User: The target is the flagellar protein FliJ from Bordetella.

Target sequence: MSTPSPDPAQTLRQAADRLARARRAHEHGERGLALLMQSRENFINSLRNTGLNYAQAKIKFDICLEQQRDLQKRITRELEYAQRNYLQLVSDTAKV

Starting minibinder: SERAARRLRELAARLDGQGGGPPNPDGAFSRAIDAIYRKLAREYDPEELDEQVAFLIRFLERLL

Model: All structures and effects here come from comparing computer predictions of the interface, and none is measured.

User: What does F29H+A32V+L60K do to the starting design?

Model: It comes out far behind in the prediction, with no reliable pose. The binder's Phe29 normally rests against target Phe43, Ser46 and Leu47, while its Ala32 and Leu60 only graze the target. Polar histidine and charged lysine may suit the greasy Phe43 region poorly.

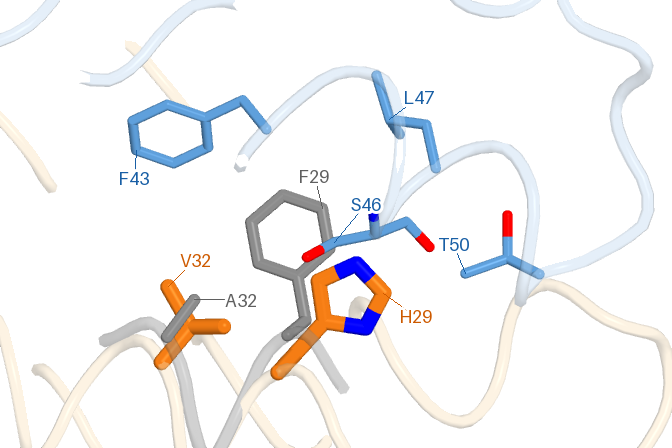
F29H and A32V overlaid on the earlier pose near target Phe43 and Leu47, with old side chains gray, new ones orange and target residues blue. Here and below, any dashes link polar atoms that lie close in one sampled model; the discussion ignores those that don't recur across predictions.

User: How about I36W+F59L?

Model: This is a much poorer predicted binder, and it docks uncertainly. In the incumbent, still the starting design, Ile36 meets target Leu35 and Phe43, and Phe59 meets target Leu36, Phe61 and Cys64. Tryptophan could crowd one site while leucine underfills the other.

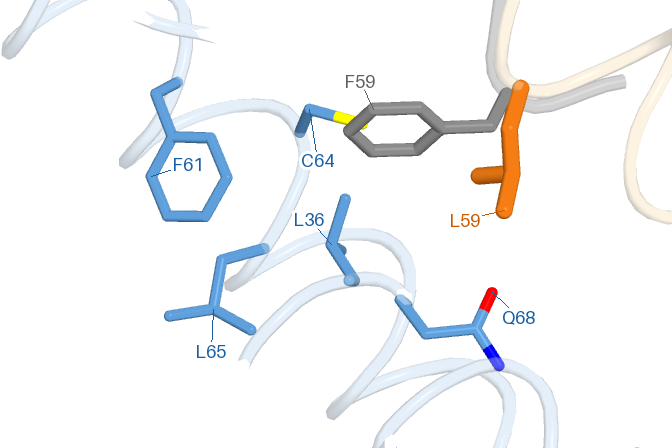
F59L beside target Leu36, Phe61 and Cys64.

User: And L60I+L63I?

Model: Predicted binding diminishes sharply, leaving no dependable pose. Binder Leu60 brushes target Phe43, and binder Leu63 touches target Cys64 and hydrogen-bonds through its backbone to target Lys60. Isoleucine branches nearer the backbone, which may disturb the fit at this helix end.

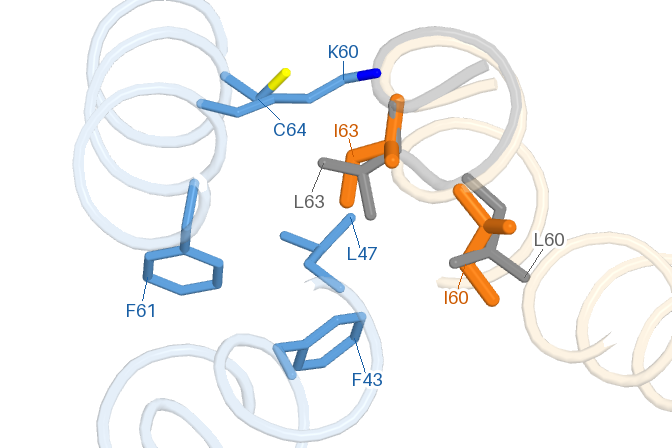
L60I and L63I near target Phe43, Lys60 and Cys64.

User: What happens with I36L+Y44W+R62H?

Model: The round is expected to hurt. Binder Leu36 keeps target Leu35 but loses Phe43, and binder His62 lacks the arginine's hydrogen bond to target Gln68. The binder's Trp44 adds target His28 to its Arg31 contact, apparently without compensating.

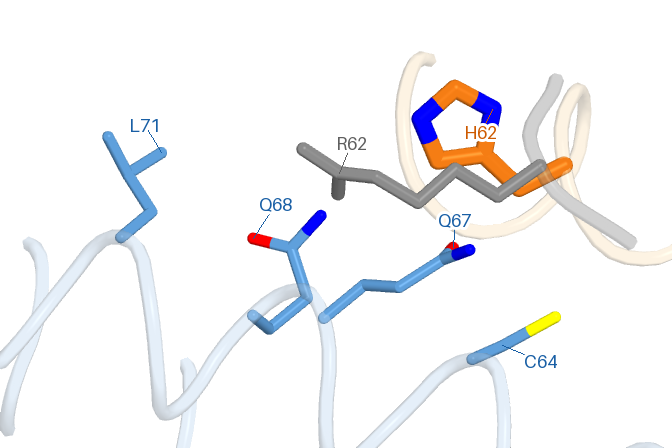
R62H beside target Cys64, Gln67 and Gln68.

User: What about Q18L+R62S?

Model: It comes out ahead in the prediction and becomes the incumbent. Binder Leu18 only skims target Thr50 and Lys60, as glutamine did. Binder Ser62 retains target Cys64 but gives up Gln67 and Gln68. Elsewhere, binder Phe55 gains target Leu33 and binder Glu51 loses its salt bridge to target Arg24. These contacts don't readily explain the improvement.

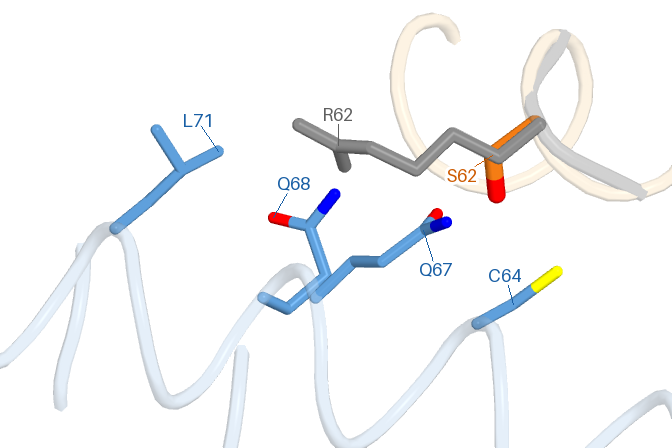
R62S with target Cys64, Gln67 and Gln68.

User: How does G19K+L40Y+L56K fare?

Model: It is expected to hurt badly, and no credible complex forms. The incumbent's Leu40 and Leu56 both lean on target Leu35, so bulk and charge there plausibly spoil a nonpolar contact. Its loop residue Gly19 hardly reaches target Thr50.

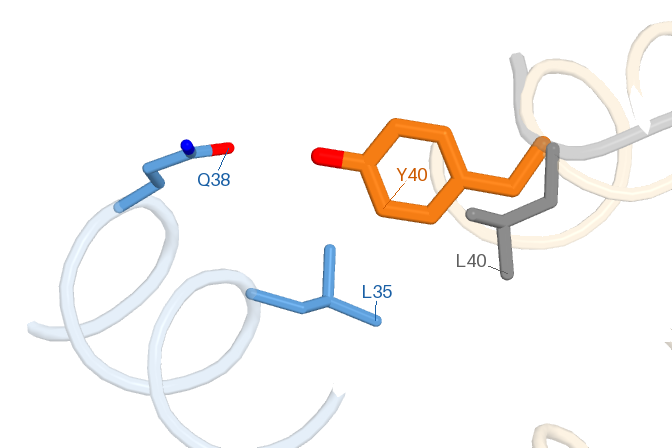
L40Y overlaid on the earlier pose near target Leu35 and Gln38.

User: And F29D+E48R+L63F?

Model: The variant falls far behind in the prediction, without a settled pose. In the binder, Asp29 would put a charge by target Phe43 and Leu47, Arg48 would turn a salt bridge with target Arg31 into repulsion, and Phe63 might crowd target Cys64. Any of these could be responsible.

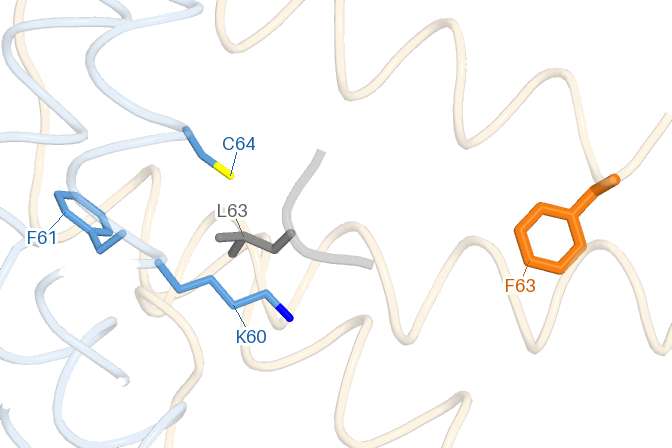
L63F overlaid on the earlier pose near target Lys60, Phe61 and Cys64.

User: What does L18I+F29M do?

Model: It is predicted to diminish binding. Binder Ile18 makes no lasting contact. Binder Met29 holds target Phe43 and Ser46, adding a backbone hydrogen bond to the latter, but loses Leu47 and Thr50. Binder Gln52 also drops its hydrogen bond to target Gly32, so the fit may loosen more widely.

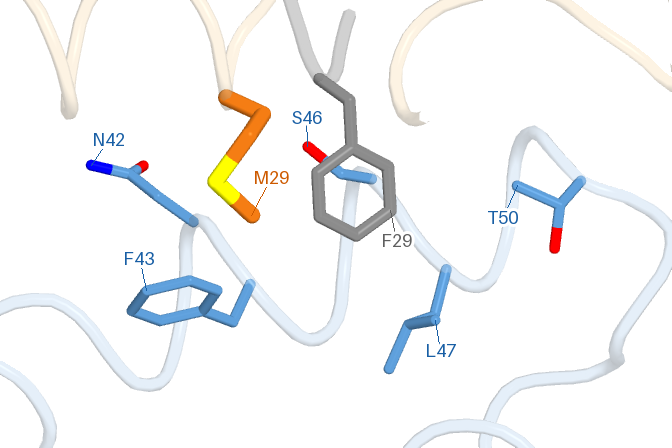
F29M among target Phe43, Ser46, Leu47 and Thr50.

User: How about A28P+S62R?

Model: This is a poorer predicted binder. Binder Pro28 keeps target Asn49 but leaves Ser46, while binder Arg62 recovers target Gln67 and the hydrogen bond to Gln68. The binder's Gln52 loses target Gly32 and its Phe55 loses target Leu33, so a restored hydrogen bond need not bring a net gain.

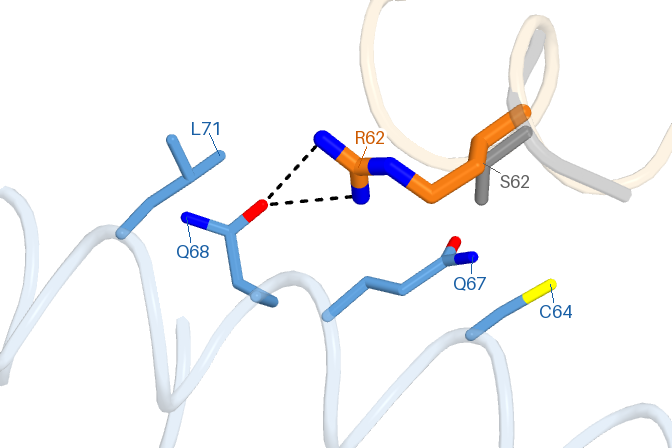
S62R near target Cys64, Gln67 and Gln68.

User: And L40E+F59Y?

Model: Expected binding diminishes greatly, and the pose is unresolved. Glutamate replaces the binder's nonpolar contact with target Leu35, and tyrosine brings a hydroxyl toward target Leu36, Phe61 and Cys64. Burying either polar group could be costly.

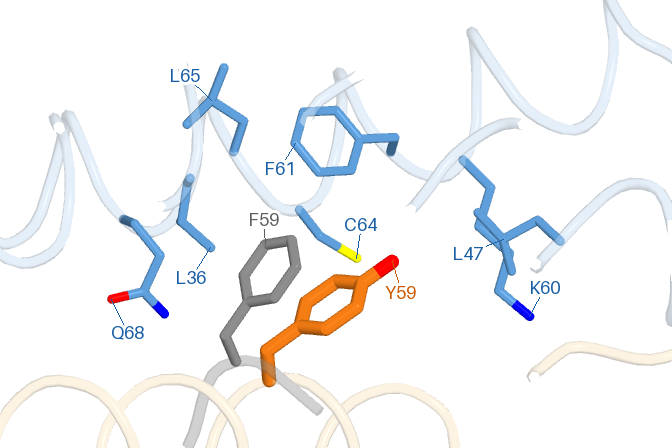
F59Y overlaid on the earlier pose near target Leu36, Phe61 and Cys64.

User: What happens with A32D+L56F?

Model: The prediction is about level, so the incumbent stays. Binder Phe56 spreads from target Leu35 onto Gly32 and Leu36, while binder Asp32 only grazes target Asn42, Phe43 and Ser46. Target Arg31 switches its salt bridge from binder Glu48 to Glu43, and binder Ile36 loses target Leu35. Gains and losses may cancel.

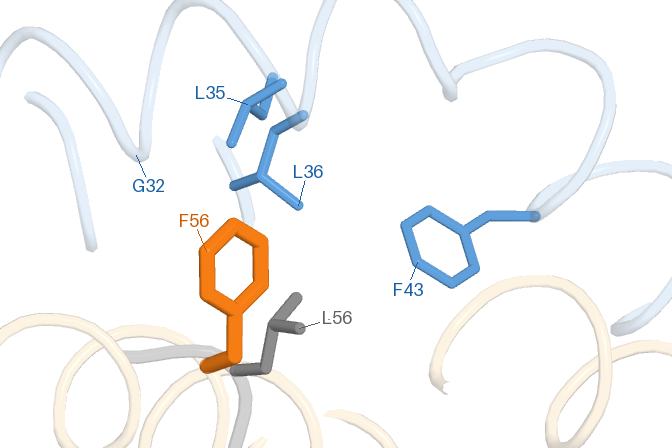
L56F beside target Gly32, Leu35 and Leu36.

User: What about D16Y+L56A?

Model: It ends up far behind in the prediction and finds no convincing pose. Binder Asp16 scarcely touches target Thr50, and tyrosine adds considerable bulk there. Alanine removes most of binder Leu56, which may leave a gap against target Leu35 or within the binder.

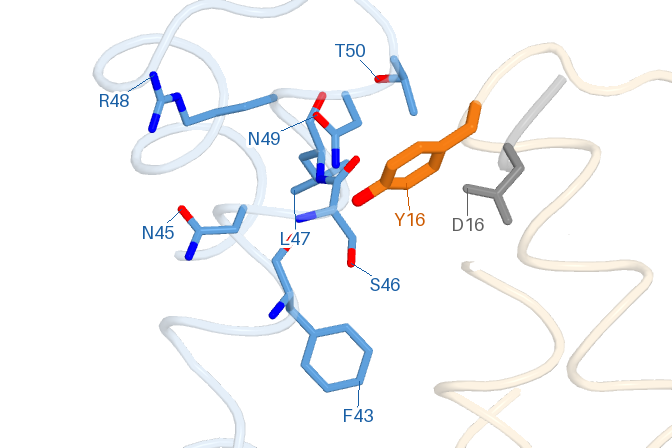
D16Y overlaid on the earlier pose near target Asn49 and Thr50.

User: How does L18I+A28P+A32L fare?

Model: It is predicted to boost binding, and all three replacements carry forward. Binder Leu32 reaches target Asn42 and Phe43, where alanine merely brushed Ser46. Binder Pro28 preserves the contacts with target Ser46 and Asn49, and binder Ile18 skims target Thr50. Covering Phe43 is a plausible reason, though leucine's contribution isn't isolated.

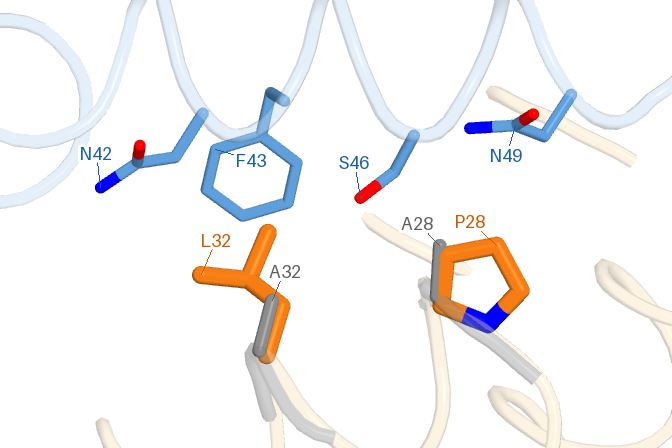
A28P and A32L against target Asn42, Phe43, Ser46 and Asn49.

User: And P28V+I36V?

Model: That pair is expected to hurt severely, with no trustworthy pose. Valine changes the binder's shape where Pro28 meets target Ser46 and Asn49. It also shortens binder Ile36, perhaps weakening its reach to target Leu35 and Phe43.

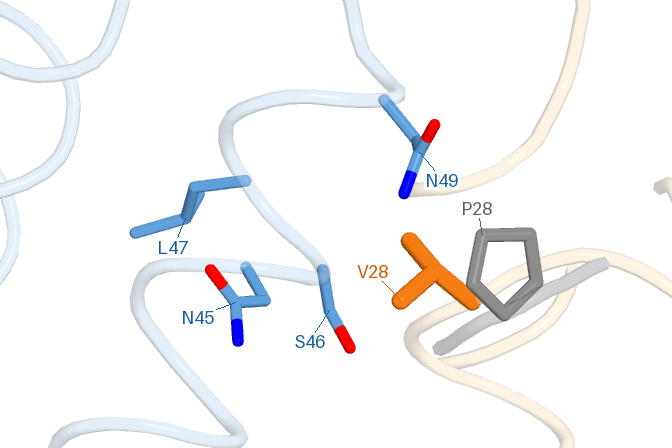
P28V overlaid on the earlier pose near target Ser46 and Asn49.

User: What does Y44Q+L60W do?

Model: The result is a far poorer predicted binder whose placement is uncertain. Glutamine removes the binder's aromatic ring lying against target Arg31. Tryptophan may be too large where binder Leu60 just touches target Phe43.

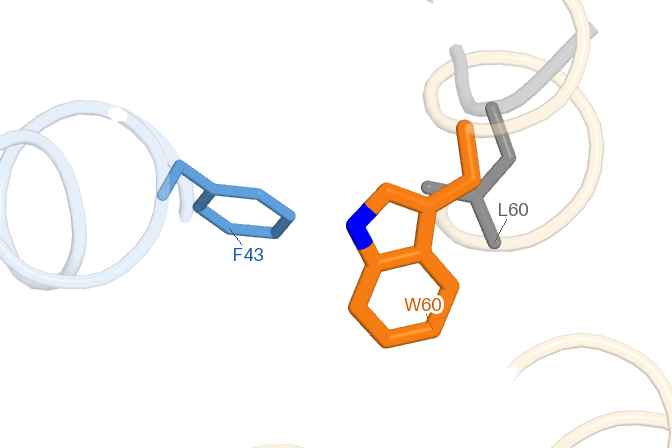
L60W next to target Phe43.

User: How about L32V+L40M+L63I?

Model: It comes out well behind in the prediction, a large loss. Binder Val32 keeps target Asn42 but loses Phe43, and binder Met40 still meets target Leu35. Binder Ile63 retains target Cys64 and the backbone hydrogen bond to Lys60, but no longer rests against that lysine. The early branching of valine and isoleucine may fit these helical positions poorly.

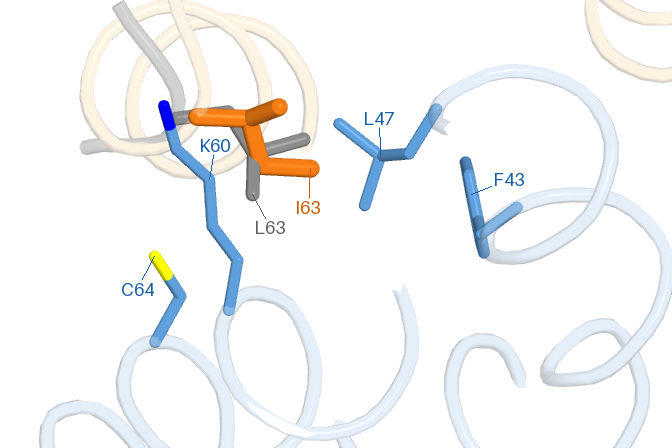
L63I among target Phe43, Leu47, Lys60 and Cys64.

User: What happens with D16N+F29M?

Model: The pair is expected to help, giving a new incumbent. Binder Asn16 grazes target Thr50, and binder Met29 holds target Phe43, Ser46 and Leu47 while releasing Thr50. The binder's Ile18, Pro28 and Leu32 gain target Leu52, Thr50 and Ser46 respectively, although its Leu56 leaves target Leu35. Methionine was earlier part of a losing pair, so its value may depend on its neighbours, or Asn16 may supply the gain.

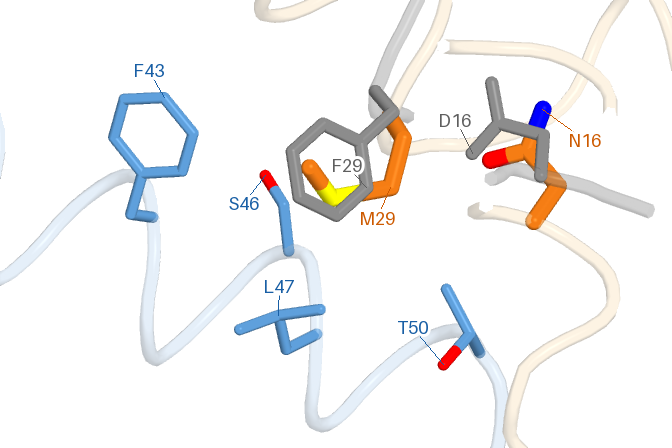
F29M and D16N near target Phe43, Ser46, Leu47 and Thr50.

User: And P28L+Q52I+F55L?

Model: Predicted binding diminishes. Binder Ile52 touches target His28 but cannot make glutamine's hydrogen bonds to the backbone of target His28 and Gly32. Binder Leu55 trades target Leu36 for Gly29, and binder Leu28 loses target Thr50. Binder Lys39 also approaches target Arg31, a potentially repulsive pairing.

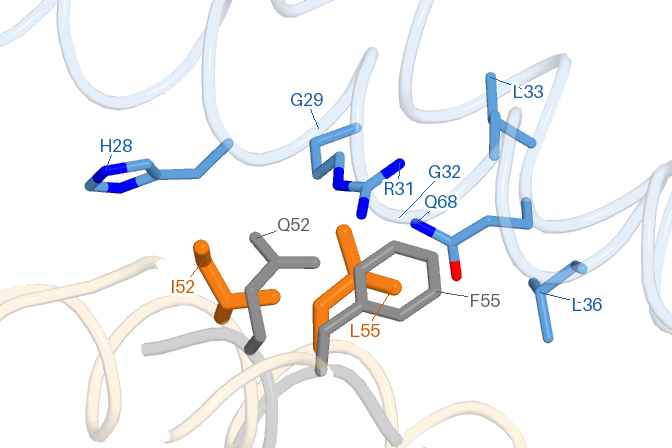
Q52I and F55L near target His28, Gly29, Gly32 and Leu36.

User: What about G19K+Y44F+L63M?

Model: The prediction is essentially unchanged, and the incumbent remains. Binder Phe44 still lies against target Arg31, suggesting the hydroxyl is dispensable. Binder Met63 keeps target Cys64 and exchanges Phe43 and Lys60 for Leu47. Binder Lys19 makes no persistent contact, and binder Ile18 loses target Leu52.

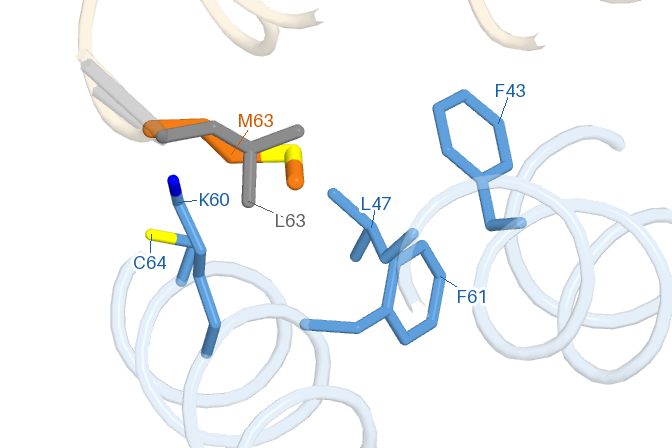
L63M near target Phe43, Leu47, Lys60 and Cys64.

User: Which design is best overall, and what does this target want?

Model: The best carries D16N+Q18I+A28P+F29M+A32L+R62S. It is a far better predicted binder than the start, with a confidently modelled interface.

Its sequence: SERAARRLRELAARLNGIGGGPPNPDGPMSRLIDAIYRKLAREYDPEELDEQVAFLIRFLESLL

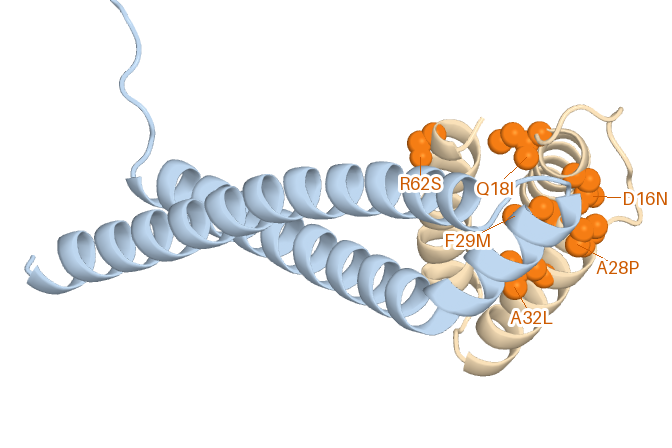
The final complex, with the target pale blue, the binder pale orange and side chains that differ from the start as orange spheres.

The predictions favor nonpolar coverage of target Phe43 and the nearby Leu35, Leu36, Leu47 and Cys64. The binder's second helix supplies Met29, Leu32, Ile33, Ile36 and Leu40, with compact Pro28 against target Ser46, Asn49 and Thr50. Its third helix supplies aromatic Phe55 and Phe59, plus Leu60 and Leu63.

Around target His28, Arg31 and Gly32, they favor an aromatic ring at binder position 44, an acidic partner for the arginine such as binder Glu48, and binder Gln52 for hydrogen bonds to the backbone. Binder position 62 can be small.

Since replacements always came in groups, the cautions are inferences. The predictions disfavor charge at binder positions 29, 40, 56 and 60, resizing Ile36, altering Phe59, valine at 32, isoleucine at 63 and shrinking Leu56 to alanine.